Varying a nanobody against a bacterial four helix bundle protein

The starting design is a nanobody of 124 residues, and modeling cannot say with confidence how it sits on its target, a four helix bundle protein from bacteria. All structures here are computed, so every effect on binding is a prediction and not a measurement.

Target sequence: MSEIQESNSIIVTKSYSFAIDVVMLYKKLVEQKEFILSKQLLRCGTSIGANVNEAISAESKKDFVHKLGIALKEARETVYWLKLLKDSNYLIQDAFEMNISKCSELIKILSSIILTTKQRYSIN

Starting nanobody: AVQLQASGGGFVQPGGSLRLSCAASGFTVGSSIMGWFRQAPGKEREFVSYIRRNSDSAYYADSVKGRFTISRDNSKNTVYLQMNSLRAEDTATYYCAKFDEYAILTRDSSVDYWGQGTQVTVSS

Co-folded model of the target and the binder:
């Protein structure tokens, strides 16, 4: 298995695992009657894996990079909502740090795959 | 069965120190969010401290920050609360707590299991 194929398998697995964690966090926020920011977190946090899943089925390298670019933007937005929830006292430090760490890992992996693919296939 | 056995309470003069212990069985304290709450007569139970799962990182209520230290010994499956510079307002029943895996707040509703209380009395 090539280094790129192995990275694709890792990002699929990790982005889905993170999506589950986001769903669980959303459920807890709803229990605390937070219905607005929690929906934003849910949308962007689960969209990472959804876009990764679409990218794996892409038939062109350009479309692949585009779909992963969308996933990367969603991951960065997810970081924003996690910070806002923490700073507005909806998350204890343990919950914040676990989720931010996982999301930051996804950002690093996505950035690396996009960069490598663009260089290998001369995509702007 | 999950059990939390708190001990180490007692009578102490202002400025004194006590160390509370919480021996756990039925689960591993090292992989759980563990904490302490306290309840003074006629008041609601309030958060004191928690220690993160898989880490020595700890968090404290503002009223005890700098005076109390939470720690754990994984080999003894035990959590401790070192209480220094005790004040009359620290008089309370202290409860060891195991938080829910997905806890997001430092409230009673975030606690899966409570220990029996141990009394701490600080008086001249």
């Amino acid at each position: 298995m090539s280094e790129i194929q192995e990275s694709n398998s890792i990002i699929v697995t990790k982005s889905y695992s993170f999506a589950i964690d986001v769903v669980m966090l959303y459920k807890k926020l709803v229990e605390q009657k937070e219905f607005i920011l929690s929906k934003q977190l849910l949308r962007c946090g689960t969209s990472i894996g959804a876009n990764v899943n679409e990218a794996i089925s892409a038939e062109s390298k350009k479309d692949f990079v585009h779909k992963l670019g969308i996933a990367l933007k969603e991951a960065r937005e997810t970081v924003y909502w996690l910070k806002l929830l923490k700073d507005s006292n909806y998350l204890i430090q343990d919950a914040f740090e676990m989720n931010i760490s996982k999301c930051s890992e996804l950002i690093k992996i996505l950035s690396s795959i996009i960069l490598t693919t663009k260089q290998r296939y001369s995509i702007n | 069965a999950v059990q939390l056995q708190a001990s180490g309470g007692g009578f102490v003069q202002p400025g004194g120190s006590l160390r509370l212990s919480c021996a756990a069985s039925g689960f591993t304290v090292g992989s759980s969010i563990m904490g302490w709450f306290r309840q003074a007569p006629g008041k609601e139970r309030e958060f004191v401290s928690y220690i993160r799962r898989n880490s020595d990182s700890a968090y404290y209520a503002d009223s005890v920050k700098g005076r109390f230290t939470i720690s754990r010994d994984n080999s003894k499956n035990t959590v401790y609360l070192q209480m220094n510079s005790l004040r009359a307002e620290d008089t309370a029943t202290y409860y060891c707590a195991k938080f829910d895996e997905y806890a997001i707040l430092t409230r009673d509703s975030s606690v899966d299991y409570w220990g029996q209380g141990t009394q701490v009395t600080v008086s001249s």

Numbering runs sequentially along each chain, with no antibody scheme. Each mutant is made from the current lead, initially the starting design, and compared with it.

What happens if the nanobody's CDR2 takes R52→K? The mutant is inferior by the score. Lysine keeps the positive charge but replaces arginine's flat guanidinium group with a small amine that offers fewer hydrogen bonds. Neither version docks reliably, so no particular contact can be blamed.

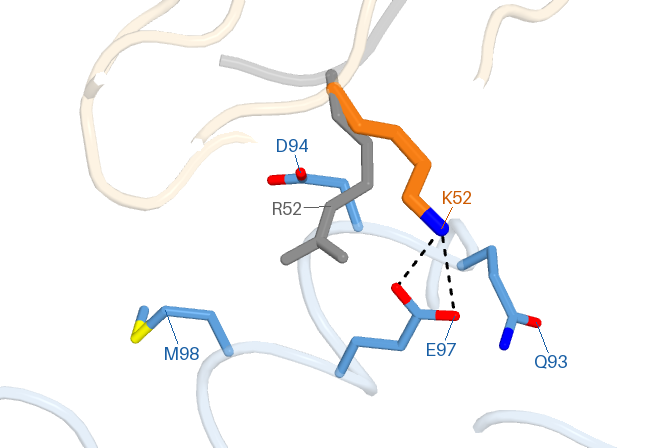
R52→K is shown with the old side chain in gray, the new one in orange, and target residues Q93, D94, E97 and M98 in blue. These views use one predicted model apiece and draw its polar contacts as dashes; the description keeps to bonds found in a majority of the models.

How about exchanging one isomer for another in CDR3, with I104→L? This is expected to hurt binding. The side chain stays equally large and hydrophobic, while its branch moves one carbon farther from the backbone. Shape may matter here, though both complexes are too uncertain to show how.

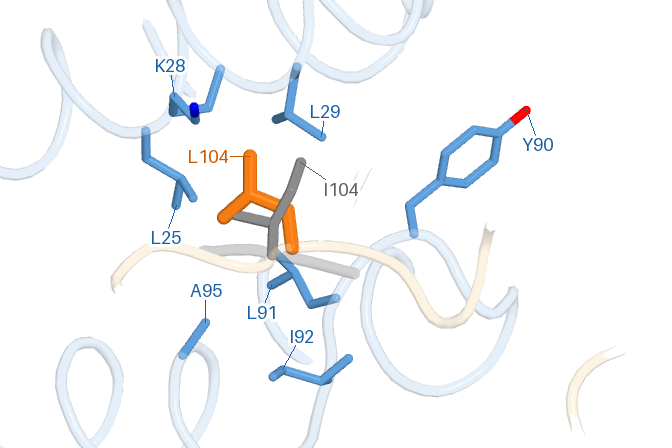
I104→L appears among target residues including L25, K28, L29, L91 and I92.

And if the same position becomes aromatic, through I104→W? By the score, tryptophan is also inferior to isoleucine. Its rigid double ring offers more hydrophobic surface but needs more room, and the nanobody still finds no definite seat on the target.

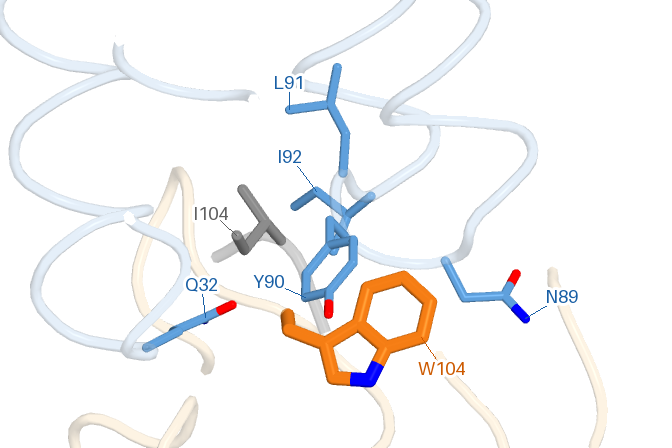
I104→W is drawn near target Q32, Y90, L91 and I92, with the old binder laid onto the new pose.

Back in CDR2, what does R53→K do? It is expected to hurt. As at the neighboring position, the charge survives while reach and hydrogen bonding geometry change. Without a dependable placement for either design, the cause stays open.

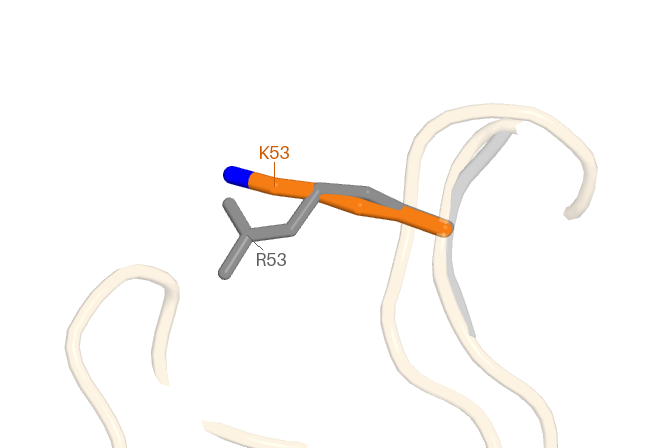
R53→K is shown with the old binder laid onto the new pose and no target residue close enough to draw.

Suppose an acid in CDR3 grows by one carbon, as in D100→E: where does that rank? It ranks as inferior to the current lead. Glutamate carries the same negative charge farther out on a more flexible arm, but the models identify no trustworthy partner for either acid.

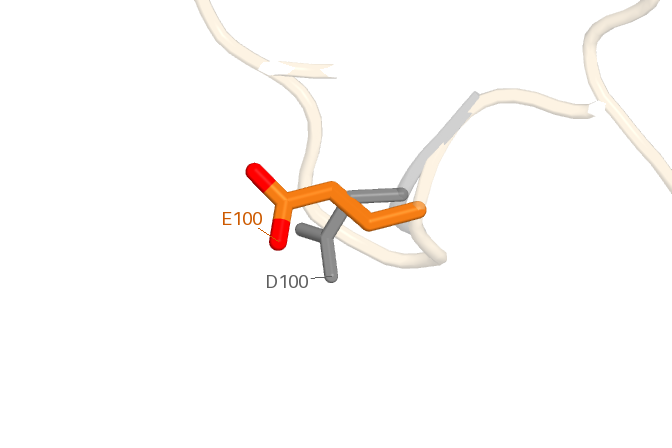
D100→E is shown after overlaying the old binder on the new pose, with no target residue within drawing distance.

What would you expect from Y50→L in CDR2? The score marks this mutant as inferior. Leucine retains hydrophobic character while giving up tyrosine's ring and its hydroxyl. Either loss could matter, and the unsettled docking cannot separate them.

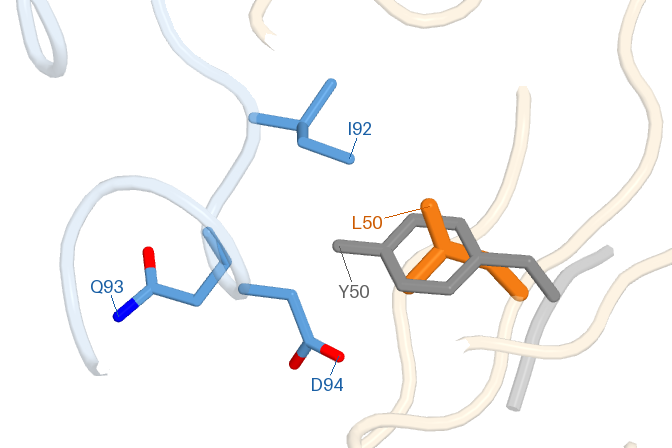
Y50→L is pictured beside target I92, Q93 and D94.

What follows from removing a charge in CDR3, with R107→L? The mutation is expected to hurt. A long, basic side chain that is comfortable in water becomes a shorter, oily one. The nanobody's position is unresolved before and after, so contacts supply no explanation.

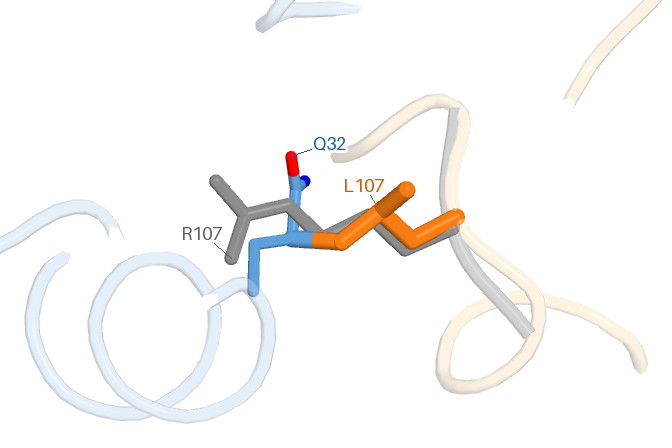
R107→L appears with target Q32, the old binder superimposed on the new pose.

How does the CDR3 aspartate respond to a more drastic exchange, D100→W? The result is inferior by the score, with docking still uncertain. Tryptophan removes the charge and adds considerable bulk. Since glutamate also falls short, a plausible inference is that this position prefers a short side chain.

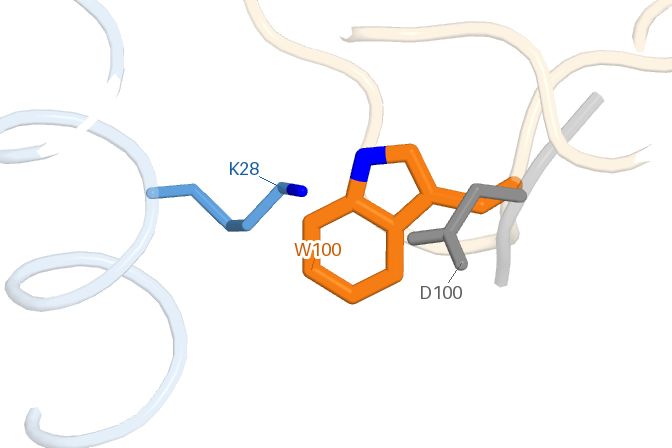
D100→W is shown alongside target K28.

What if CDR3 gains a charge, through I104→E? This too is expected to hurt. Glutamate is costly to bury without a partner, although no reliable structure says whether it is buried here. Isoleucine now outranks an isomer, an aromatic and an acid, and the starting design remains the current lead.

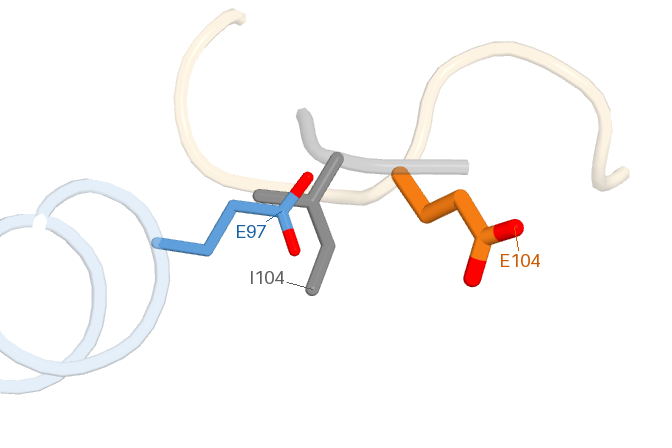
I104→E is drawn with target E97, the old binder laid onto the new pose.

One residue along in CDR3, what comes of L105→S? This mutant is far superior by the score and becomes the current lead. With leucine the nanobody has no clear placement; with serine it has one, and S105 forms a hydrogen bond to Q32 on a target helix. A small hydroxyl suits glutamine's polar amide, to which leucine's side chain cannot hydrogen bond. The gain may come from that bond, from shedding bulk that obstructs the loop, or from both. S105 is carried forward.

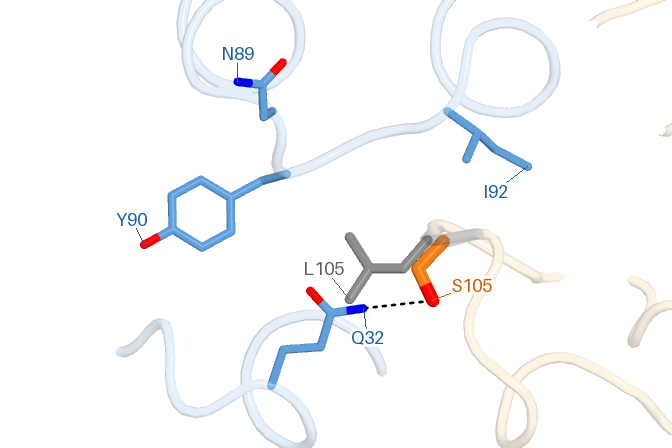
L105→S is shown with target Q32, N89, Y90 and I92.

How does an isomer swap play out in CDR1, with I33→L? It is expected to help, and L33 joins S105 in the current lead. Both isoleucine and leucine rest against D94 on a target helix, so the contacts alone do not explain the gain. Moving the branch away from the backbone may simply give a more comfortable fit against the same partner.

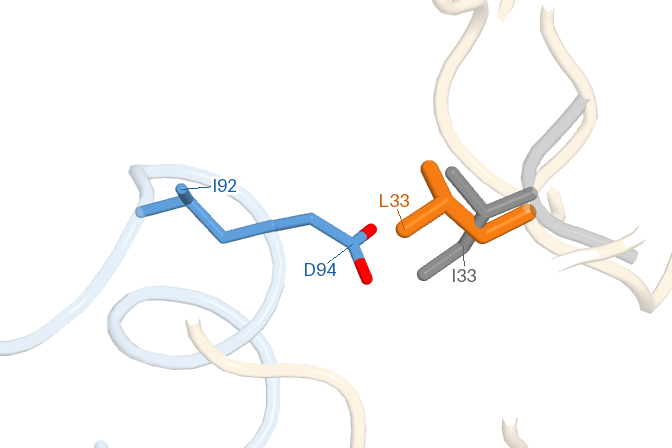
I33→L appears next to target I92 and D94.

On this background, what is the effect of D100→Y in CDR3? The mutant is far inferior by the score. In the current lead, D100 forms a salt bridge with target K28. Tyrosine is larger and neutral, so it cannot preserve that pairing, and the predicted complex loses its definition. Taken with the earlier glutamate and tryptophan mutants, this suggests that both aspartate's charge and its short reach matter.

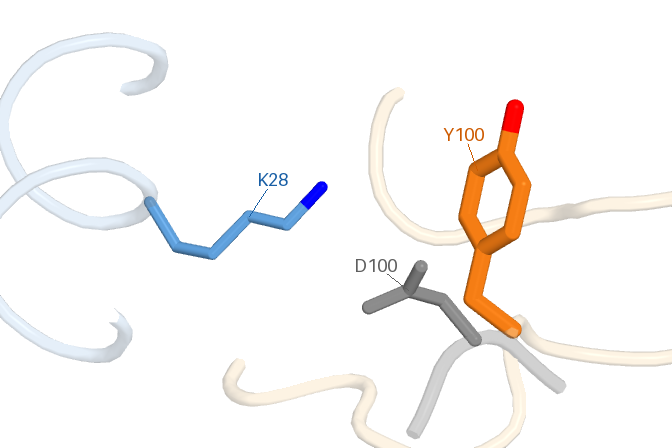
D100→Y is pictured with target K28.

What happens when a methyl group in CDR3 acquires a ring, as in A103→F? Binding is expected to suffer greatly. Alanine only grazes target I92 and A95, and with phenylalanine the nanobody can no longer be placed with confidence. Light contact can look like room to grow, but the space here is probably too tight for a ring.

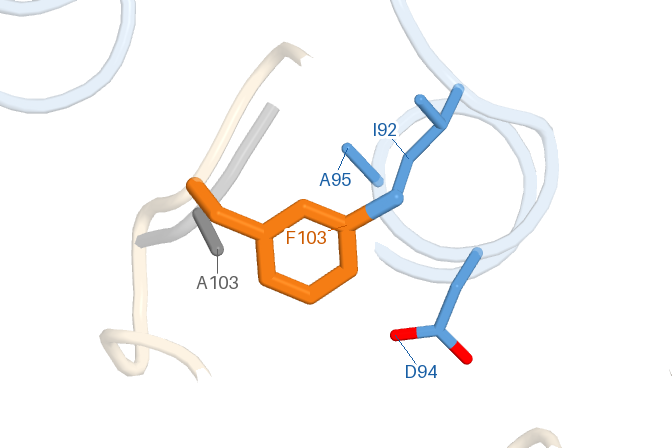
A103→F is shown near target I92, D94 and A95.

How does that ring fare in CDR1, as L33→F? It proves far inferior to the current lead by the score. Leucine lies against target D94, whereas the phenylalanine mutant has no dependable docking. Both residues are hydrophobic, which points to the size or flat shape of the ring as the likely difficulty.

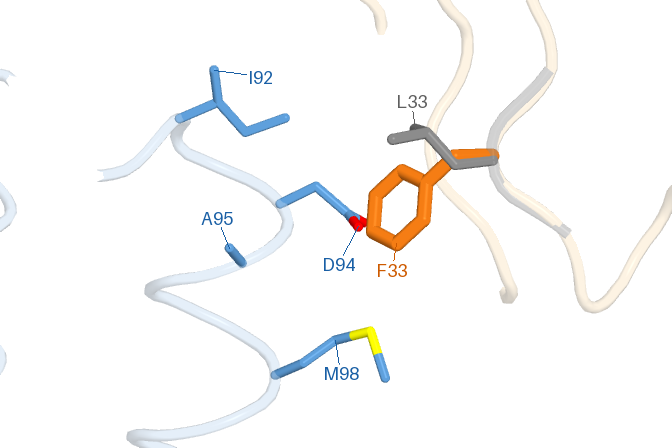
L33→F is laid onto the earlier design's pose, beside target I92, D94, A95 and M98.

Returning to CDR2, what do you predict for R53→H? It is expected to hurt a great deal. R53 makes a salt bridge with target D94 and leans on target M98, and the binding arrangement becomes uncertain once histidine replaces it. Histidine is shorter, ring shaped and mostly uncharged at neutral pH. This mutant alone cannot tell us which difference is responsible.

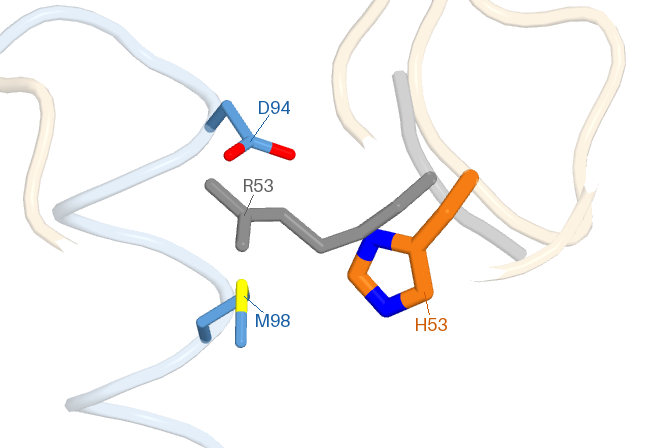
R53→H is overlaid on the earlier design's pose, with target D94 and M98.

And what of tryptophan in CDR1, L33→W? The score rates it far inferior. Leucine's contact with target D94 gives way to a complex that cannot be modeled reliably. With both aromatics faring badly and leucine ahead of isoleucine, this position seems to need a medium aliphatic side chain of a particular shape.

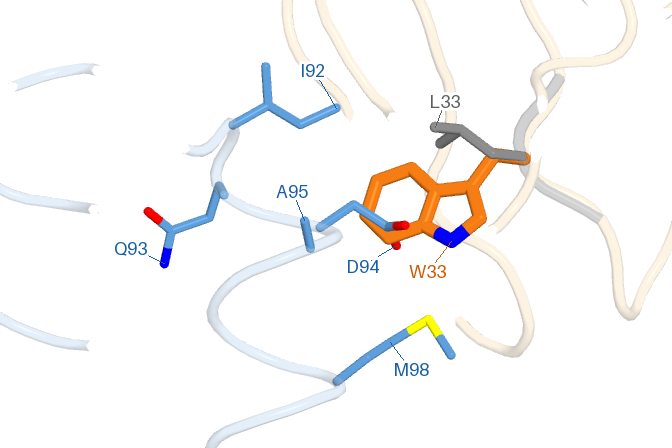
L33→W is placed on the earlier design's pose, among target I92, Q93, D94, A95 and M98.

What if the CDR2 arginine becomes a flexible, neutral residue, with R53→M? This mutant is superior by the score, and M53 is carried into the current lead. The arginine's salt bridge to target D94 and its contact with target M98 both disappear, and methionine makes no consistent contact of its own. Nearby, nanobody Y50 now presses against D94, while nanobody R52 loses its close packing with that residue. The benefit may therefore be indirect, arising from how the neighbors settle. It also suggests that lost charge alone does not explain the histidine result, and that a flexible chain fits where a ring does not.

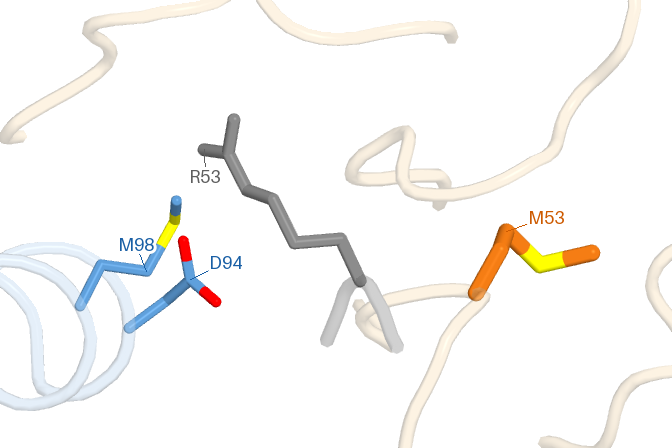
R53→M is shown with target D94 and M98.

How does a branched aliphatic residue do in place of the CDR3 alanine, as A103→I? It is expected to hurt severely, so alanine stays. The methyl group brushes target I92 and A95, while isoleucine leaves the nanobody without a convincing placement. As with phenylalanine, crowding is a reasonable inference.

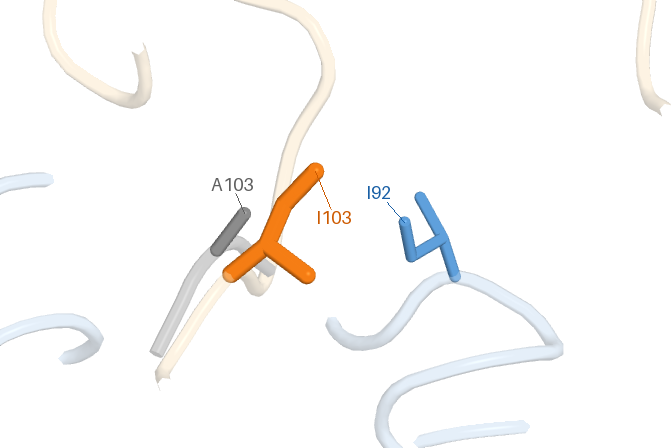
A103→I appears beside target I92.

The best design overall combines I33→L, R53→M and L105→S. It is far superior to the start by the score, and its interface is predicted with moderate confidence.

Final nanobody: AVQLQASGGGFVQPGGSLRLSCAASGFTVGSSLMGWFRQAPGKEREFVSYIRMNSDSAYYADSVKGRFTISRDNSKNTVYLQMNSLRAEDTATYYCAKFDEYAISTRDSSVDYWGQGTQVTVSS

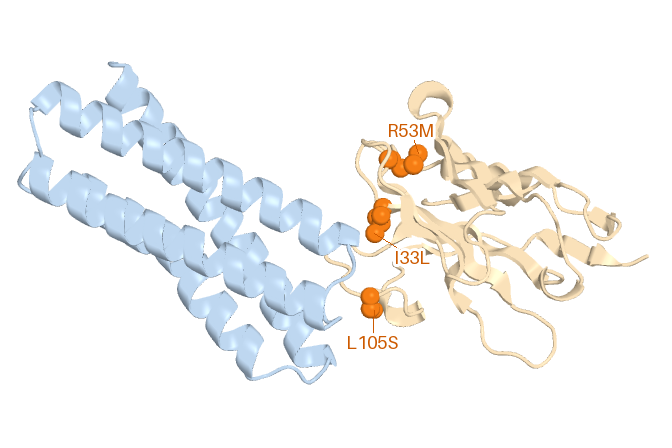
The whole final complex shows the target in pale blue and the nanobody in pale orange, with side chains that differ from the start as orange spheres.

What, then, does this target want from a binder? In CDR3, the predictions favor a short acid, D100, paired with target K28, and an aromatic, Y102, lying against target D21, M24 and K28. The hydrophobic I104 nestles among target K28, L29, Q32 and L91, and its backbone hydrogen bonds to that of target I92. On either side of it, small residues are favored: alanine at 103 and a polar serine at 105.

The other two loops gather around target D94. Nanobody L33 rests against it, while Y50 contacts both it and target I92 and hydrogen bonds to the D94 backbone. Nanobody R52 supplies the salt bridge to D94 and also touches target M98, and nanobody S57 hydrogen bonds to target E97. At binder position 53, flexible, neutral methionine is preferred even without a lasting contact.

The predictions weigh most heavily against rings at binder positions 33 and 53, added bulk at 103, leucine at 105, and trading the acid at 100 for tyrosine. The case for keeping Y50, R52 and I104 rests on their final contacts and on mutants whose docking is uncertain. Overall, the models favor well placed charges opposite target K28 and D94, with closely fitting, modestly sized side chains at binder positions 33, 103 and 105.